# Mutational analysis of a minibinder against a formylmethanofuran dehydrogenase subunit E domain-containing protein

The surface that the binder covers on this bacterial formylmethanofuran dehydrogenase subunit E domain-containing protein is mostly helical. Arginine and lysine side chains lie among valine, tyrosine and methionine, with a segment near the N-terminus alongside. The 77-residue minibinder meets this surface with its second and third helices.

Target sequence: MMSYRTTLKEAVKFHGHLGPYLVLGLLAGALALKKLKCKKYFALDVKVFGANKKPKSCLIDGLQLSTGATYGKGNIRKLNNPVIKIKFRNRINNKTITLKFKDSLVQKLNKVKTHRNSEVLARKLYMEDYSELFNLESSI

Starting binder sequence: NRPDREFMAEFGMLLAELKAAFADPKVTTDEKLAKIDKLPEATWEHKATDEVQDRASQIRKEYLDKADKLVKAEEAQ

Backbone model:
Amino acid sequence: MMSYRTTLKEAVKFHGHLGPYLVLGLLAGALALKKLKCKKYFALDVKVFGANKKPKSCLIDGLQLSTGATYGKGNIRKLNNPVIKIKFRNRINNKTITLKFKDSLVQKLNKVKTHRNSEVLARKLYMEDYSELFNLESSI
Amino acid sequence: NRPDREFMAEFGMLLAELKAAFADPKVTTDEKLAKIDKLPEATWEHKATDEVQDRASQIRKEYLDKADKLVKAEEAQ
Repeated sequence: MMSYRTTLKEAVKFHGHLGPYLVLGLLAGALALKKLKCKKYFALDVKVFGANKKPKSCLIDGLQLSTGATYGKGNIRKLNNPVIKIKFRNRINNKTITLKFKDSLVQKLNKVKTHRNSEVLARKLYMEDYSELFNLESSI
Repeated sequence: NRPDREFMAEFGMLLAELKAAFADPKVTTDEKLAKIDKLPEATWEHKATDEVQDRASQIRKEYLDKADKLVKAEEAQ
């Protein structure tokens, strides 16, 4: 079981509302720290692709919360791309991983039409195993 | 052990409140969701064992599924 570092309550206190992309940022960042064996805050660089517009841009707040990589420290950036992907780099050993959303997750996100259903989806996603949500690619 | 006992005491009390809320027709679905949100998450400094956490997670999922059905039914009206 993954160690829980950021609760939904903490995330909403920072972000102002509950949504699925916020939660996906929490989960993606937590997974990346685990896989890269990387400490929060200073040792990680994050590049977020394809999340420039609302509601997808809420992913960035979730990533800042879970990884401690922030715009203020300059270790998180957003870039253009037709689809969402998130690249993480351990600054100490230069190992990287890339996370993409599974097609089944994208379908769930596209089907949600109301704020109320988006909030329930966010709660359900928070409880999911990351293997049900993300495709993960490691570098050498 | 002490982390398991502390977790189960808080979780059990909040679960009882959640069960009462789901049994009460005067409690709104949003209030039920708020009660689900109050259940302890695995953010405690002294983490409970995996068995206790897995059981707590399963219970939370069960109530989320119940609330999801209520939201969907209400939105279809």

All structures and binding outcomes described here are computed predictions, not measurements. Each round mutates the binder and compares the variant with the parent sequence, meaning the best design up to that point.

## Round 1: E74R

Binder E74, in helix 3, forms a salt bridge with target R116. Set against the parent sequence, the E74R variant is predicted to bind far more weakly. It has no reliable placement on the target, probably because reversing the charge turns attraction to R116 into repulsion.

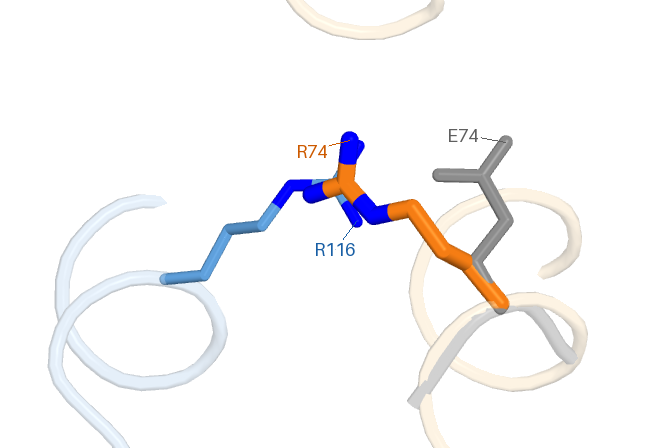
E74R beside target R116, with the variant laid onto the earlier pose and the old side chain gray, the new one orange and target residues blue. Dashes in these pictures mark polar contacts in a single prediction; only those that persist from model to model count as bonds in the text.

## Round 2: L33T

Binder L33, in helix 2, rests against target V120 and R123. L33T is flagged for a large predicted loss of affinity, and the bound arrangement becomes uncertain. Threonine, shorter and more polar, likely covers the valine and the arginine's aliphatic stem poorly.

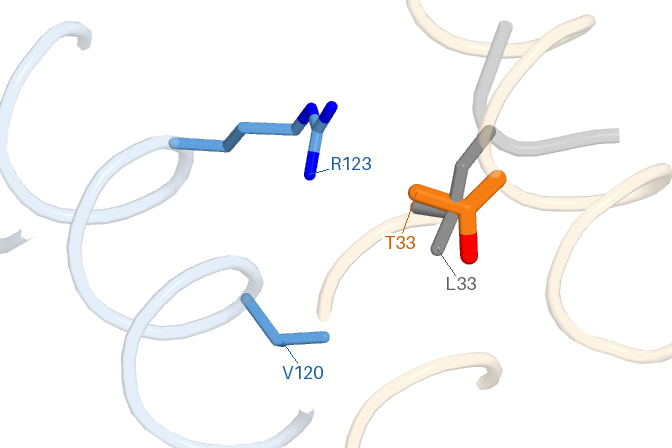
L33T with target V120 and R123.

## Round 3: S57K

Binder S57, in helix 3, only grazes target M127. Introducing S57K is expected to raise binding, and this variant becomes the parent sequence. The lysine lies against M127, hydrogen bonds to its backbone and forms a salt bridge with target D129. Its length and charge plausibly secure partners beyond serine's reach.

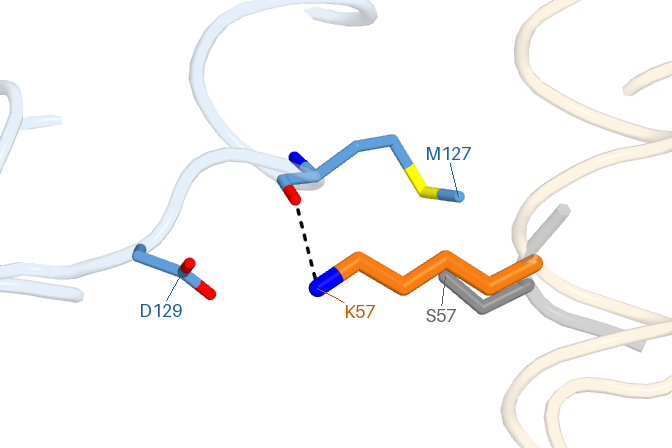
S57K with target M127 and D129.

## Round 4: L64Y and K72Y

In binder helix 3, L64 contacts target R123, while K72 brushes target N117. L64Y with K72Y makes a much worse predicted binder, and no dependable complex emerges. Tyrosine may be too bulky at position 64, although the effects of the two mutations cannot be separated.

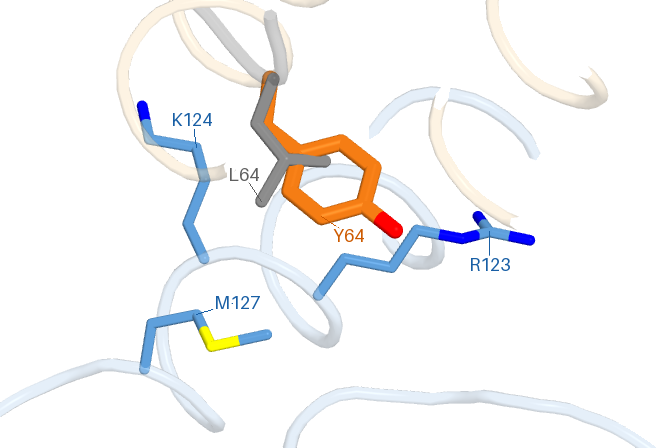
L64Y with target R123, K124 and M127.

## Round 5: D30P and L64D

Binder D30, in helix 2, pairs with target R116, and L64 leans on target R123. According to the structural model, D30P with L64D greatly decreases binding. The binder's position is unresolved. Proline removes a charge and may disturb the helix, while aspartate removes nonpolar surface, so either could be responsible.

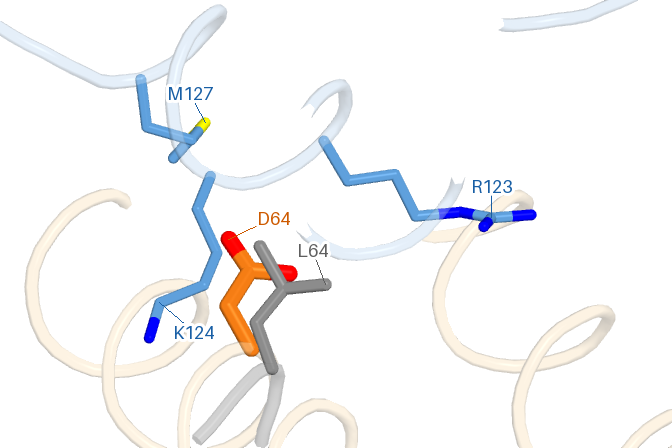
L64D with target R123, K124 and M127, the variant laid onto the earlier pose.

## Round 6: E41T and E74R

In the parent sequence, E41 of helix 2 makes only marginal contact with target Y126, and E74 bridges to target R116. The variant carrying E41T and E74R is predicted to bind far more weakly and cannot be placed reliably. E74R alone behaves similarly in round 1, so little can be inferred about threonine.

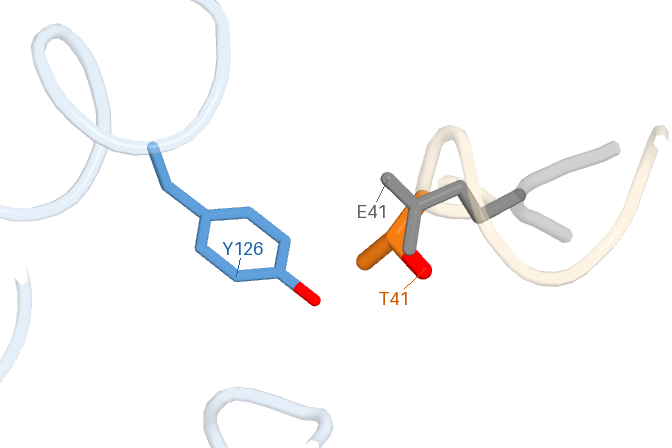
E41T with target Y126, the variant laid onto the earlier pose.

## Round 7: T29S and E74D

Binder T29, in helix 2, skims target R116, the salt bridge partner of E74. T29S with E74D is flagged for a large computed loss of affinity. Yet S29 hydrogen bonds to R116 and D74 keeps the salt bridge, so the contacts do not explain the loss.

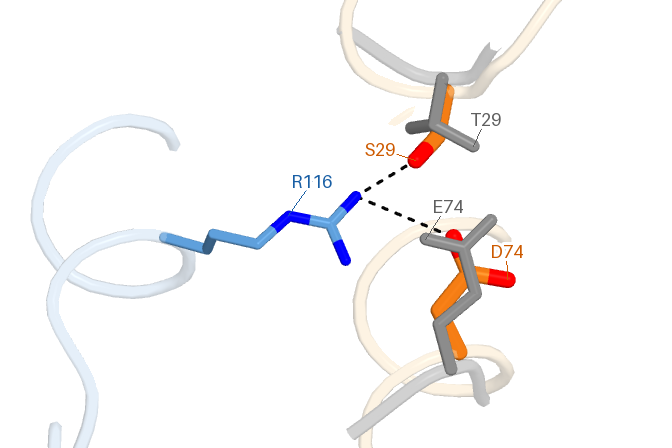
E74D and T29S with target R116.

## Round 8: D37N and E75R

Binder D37, in helix 2, lies against target R123 and forms a salt bridge with it, while E75, in helix 3, touches target T114. Introducing D37N and E75R is expected to lower binding sharply. No trustworthy binding geometry results. Both mutations remove negative charge facing a basic surface, which is a likely cause.

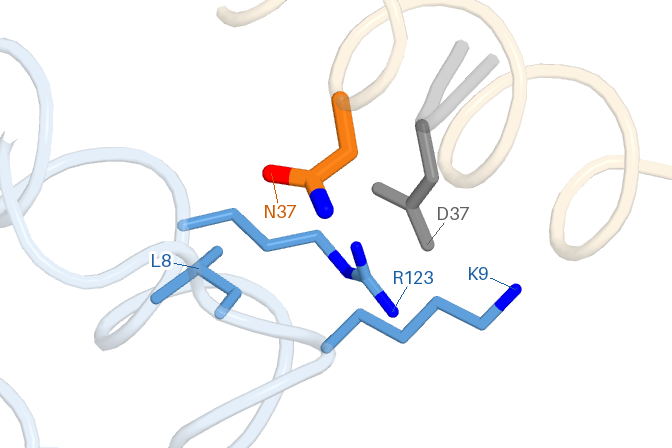
D37N with target L8, K9 and R123.

## Round 9: D37E and Q53V

Binder D37 pairs with target R123, whereas Q53, in helix 3, has no persistent target contact. D37E with Q53V gives a much worse predicted binder, with no settled orientation. Glutamate preserves the charge, so length may matter at position 37, but valine's low helix propensity is another possible explanation.

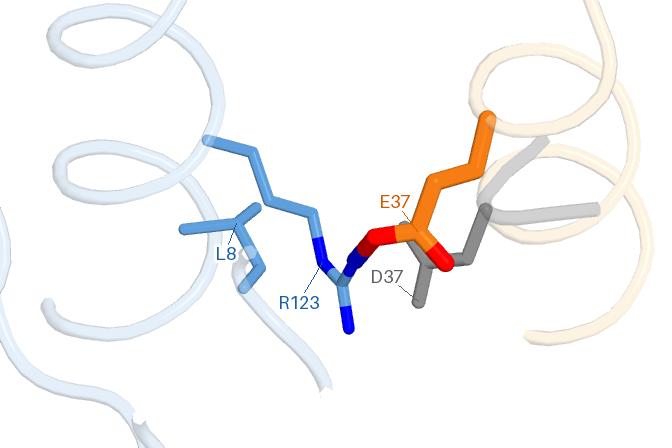
D37E with target L8 and R123.

## Round 10: D30Q, K57W and L64K

Binder D30 pairs with target R116, K57 engages target M127 and D129, and L64 rests on target R123. In the structural model, D30Q, K57W and L64K together decrease binding greatly. The complex is too uncertain for contacts to be assigned. Lost charge pairs and a new lysine near R123 could all contribute.

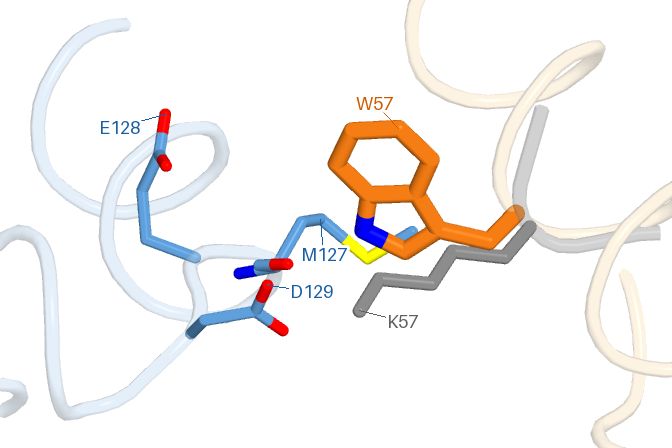
K57W with target M127, E128 and D129, the variant laid onto the earlier pose.

## Round 11: P40I and E41D

In binder helix 2, P40 has no stable target contact and E41 just reaches target Y126. Compared with the parent sequence, the variant with P40I and E41D is predicted to bind far more tightly, and both mutations are carried forward.

I40 nestles against target L8, Y126 and M127. D41 contacts target T7 and L8 and hydrogen bonds to the backbone of L8 and K9. Isoleucine appears to fill a hydrophobic patch, and aspartate suits the exposed backbone amides at the start of a helix, though neither mutation can be credited alone. Elsewhere, binder D37 gains contact with L8, while K57 loses its packing against M127. Target K124 loses its salt bridge with binder D65 and now lies near the like charge of binder K72.

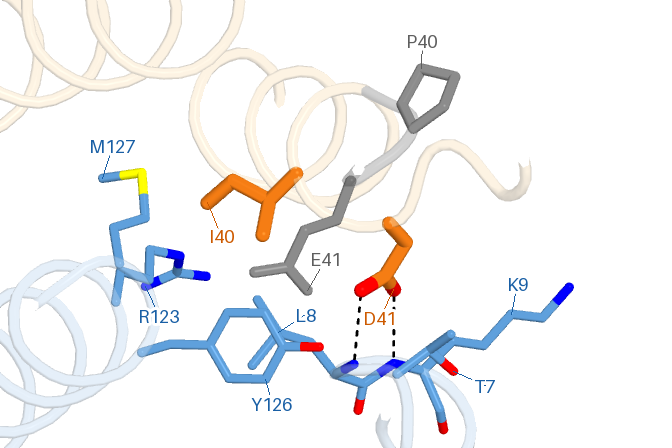
E41D and P40I with target T7, L8, K9, R123, Y126 and M127, the old binder laid onto the new pose.

## Round 12: I40W, T43F and E74Q

Binder I40 sits against target L8, Y126 and M127, T43 in helix 2 has no regular partner, and E74 pairs with target R116. The combination of I40W, T43F and E74Q is flagged for a large predicted loss of affinity. It yields no credible docking arrangement, perhaps because tryptophan crowds the patch or glutamine forfeits the salt bridge.

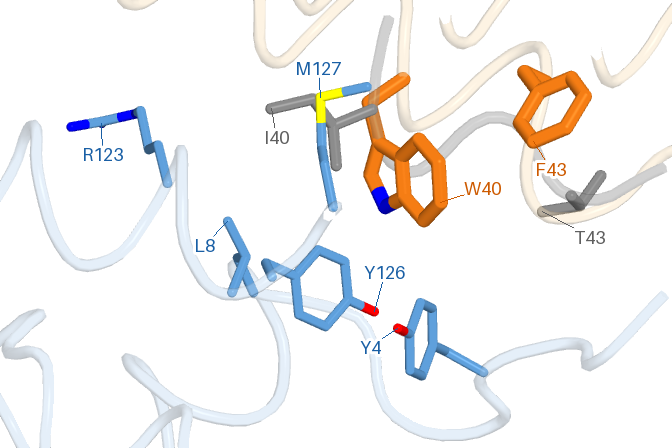
I40W and T43F with target Y4, L8, R123, Y126 and M127.

## Round 13: W44A and H46S

Neither binder W44, in helix 2, nor H46, in the following loop, touches the target consistently. Introducing W44A and H46S is expected to leave binding about the same, and the parent sequence is retained. A44 lightly brushes target S3, Y4, R5 and T7, while S46 stays unengaged. Both original side chains seem dispensable.

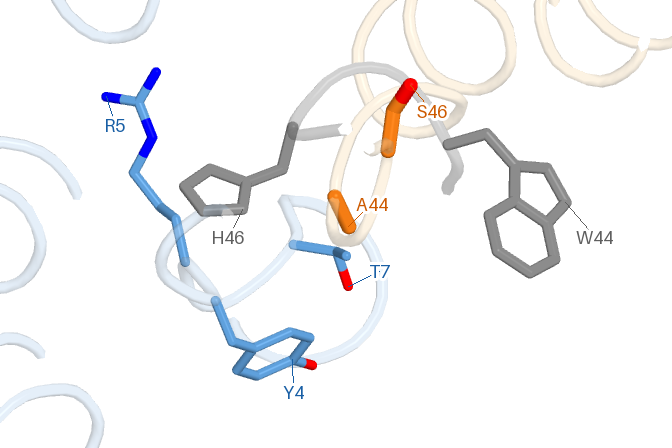
W44A and H46S with target Y4, R5 and T7, the old binder laid onto the new pose.

## Round 14: L33E, K61E and V71Y

Binder L33 contacts target R123, and in helix 3, K61 lies against target M127 and V71 against target R116 and V120. L33E, K61E and V71Y make a much worse predicted binder.

E33 forms salt bridges with R116 and R123 but approaches target E119, and E61 lies near target E128. Y71 touches R116 but not V120, and binder D30 loses its bridge to R116. Repulsion and poorer nonpolar packing may outweigh the added charge pairs, which also include binder K57 with E128 and binder D65 with target K124.

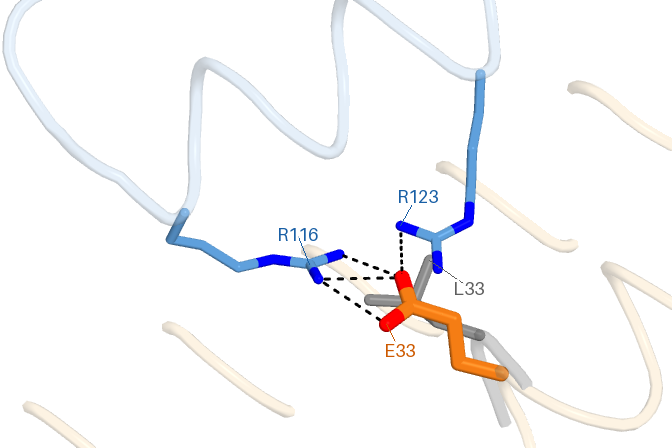
L33E with target R116 and R123.

## Round 15: D30L

Binder D30 forms a salt bridge with target R116. According to the structural model, D30L greatly decreases binding. Leucine finds no lasting contact with the target. Because this mutation is made alone, it is good evidence that the aspartate matters, most likely through its charge.

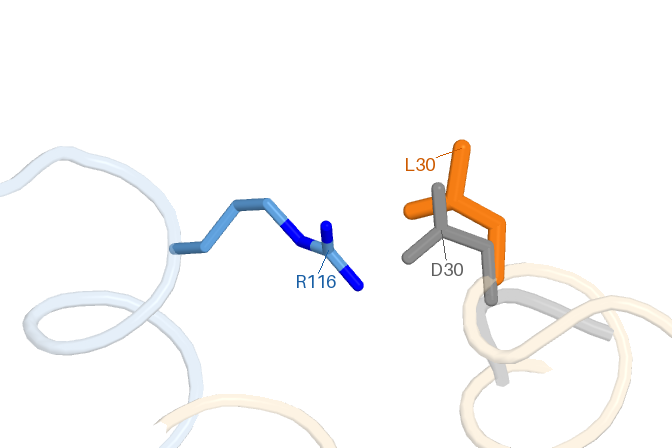
D30L with target R116.

## Round 16: D37F and L64F

Binder D37 touches target L8 and pairs with target R123, while L64 spans target R123, K124 and M127. Relative to the parent sequence, the variant with D37F and L64F is predicted to bind far more weakly.

F37 contacts target E119, V120 and R123, and F64 keeps the leucine's partners, but the binder shifts. Its D41 now pairs with R123, and its I40 leaves target L8 and Y126. The aromatic rings may push helix 2 off its hydrophobic patch.

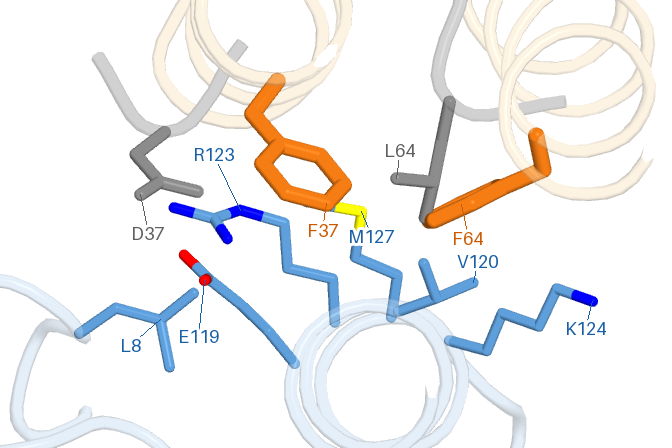
L64F and D37F with target L8, E119, V120, R123, K124 and M127.

## Round 17: M8E, W44A and R60I

Binder M8, in helix 1, and W44 have no sustained target contact, while R60, in helix 3, rests on target M127. The combination of M8E, W44A and R60I is flagged for a predicted gain in affinity and becomes the parent sequence.

Binder E8 remains unengaged, A44 meets target R5, and I60 lies against M127. Binder L33, I40 and K57 gain packing against target V120, R123 and M127 respectively, while binder L64 loses M127. Isoleucine may suit the methionine better than arginine does, and a more negative binder may suit the basic surface, but no mutation is isolated here.

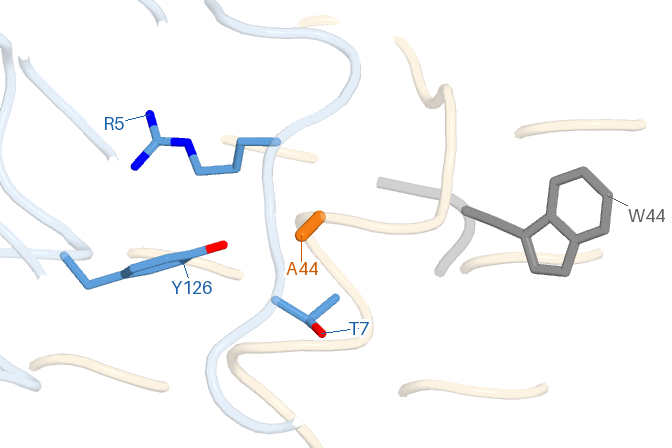
W44A with target R5, T7 and Y126, the old binder laid onto the new pose.

## Round 18: I40W and V71D

Binder I40 contacts target L8, R123, Y126 and M127, and V71 covers target R116 and V120. Introducing I40W and V71D is expected to lower binding sharply. W40 retains only Y126 and M127, and D71 gains a salt bridge with R116 but gives up V120. The binder shifts, and its L33, D37 and D41 lose packing against target V120, R123 and T7 respectively. Excess bulk at position 40 and lost nonpolar contact at 71 are both plausible causes.

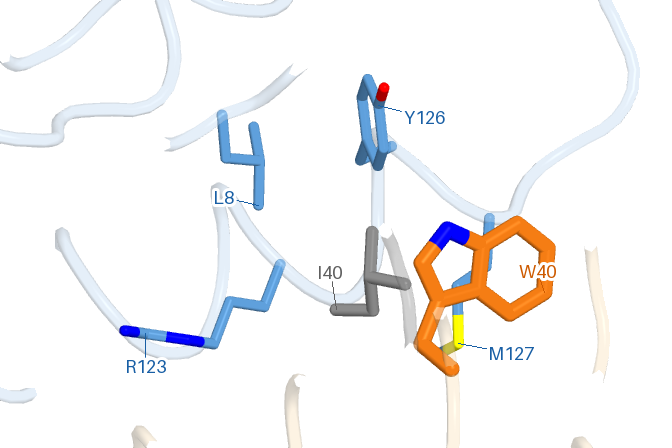
I40W with target L8, R123, Y126 and M127.

## The design carrying M8E, P40I, E41D, W44A, S57K and R60I

The best design overall is the round 17 variant. Its interface is modelled with confidence, and its predicted binding is far better than that of the starting design.

Final binder sequence: NRPDREFEAEFGMLLAELKAAFADPKVTTDEKLAKIDKLIDATAEHKATDEVQDRAKQIIKEYLDKADKLVKAEEAQ

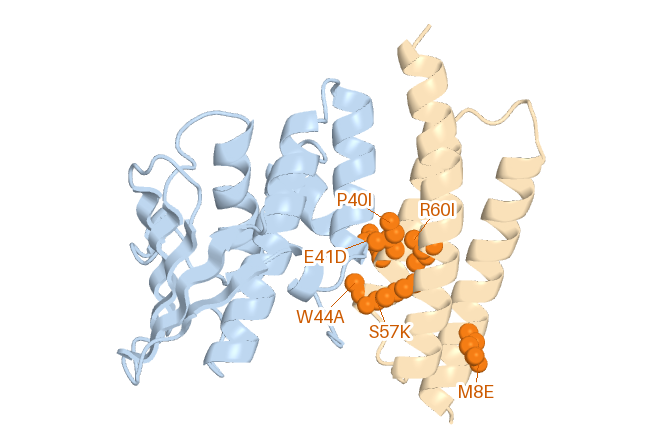
The whole final complex, with the target pale blue, the binder pale orange and side chains that differ from the start as orange spheres.

The predictions favor acidic binder residues opposite the target's basic ones: D30, E74 and E75 at R116, D37 at R123, and D65 and D68 at K124. Single mutations support D30 and E74, whereas D65 and D68 are untested.

They also favor medium-sized aliphatic side chains. Binder L33 and V71 cover target V120, L64 lies along target R123 and K124, and I40 and I60 meet target M127, with I40 also reaching target L8 and Y126. Beside this patch, binder D41 suits the backbone of target L8 and K9. Lysine is preferred to serine at binder position 57, although in the final complex it keeps only its packing against M127 and lies near the like charge of target R5.

The predictions disfavor removing or reversing the acidic charges and making binder position 33 polar. On the weaker evidence of combined mutations, they also disfavor aromatic residues at 37, 40, 64 or 71, charges at 64 or 71, and even a change in the length of the acid at 37 or 74.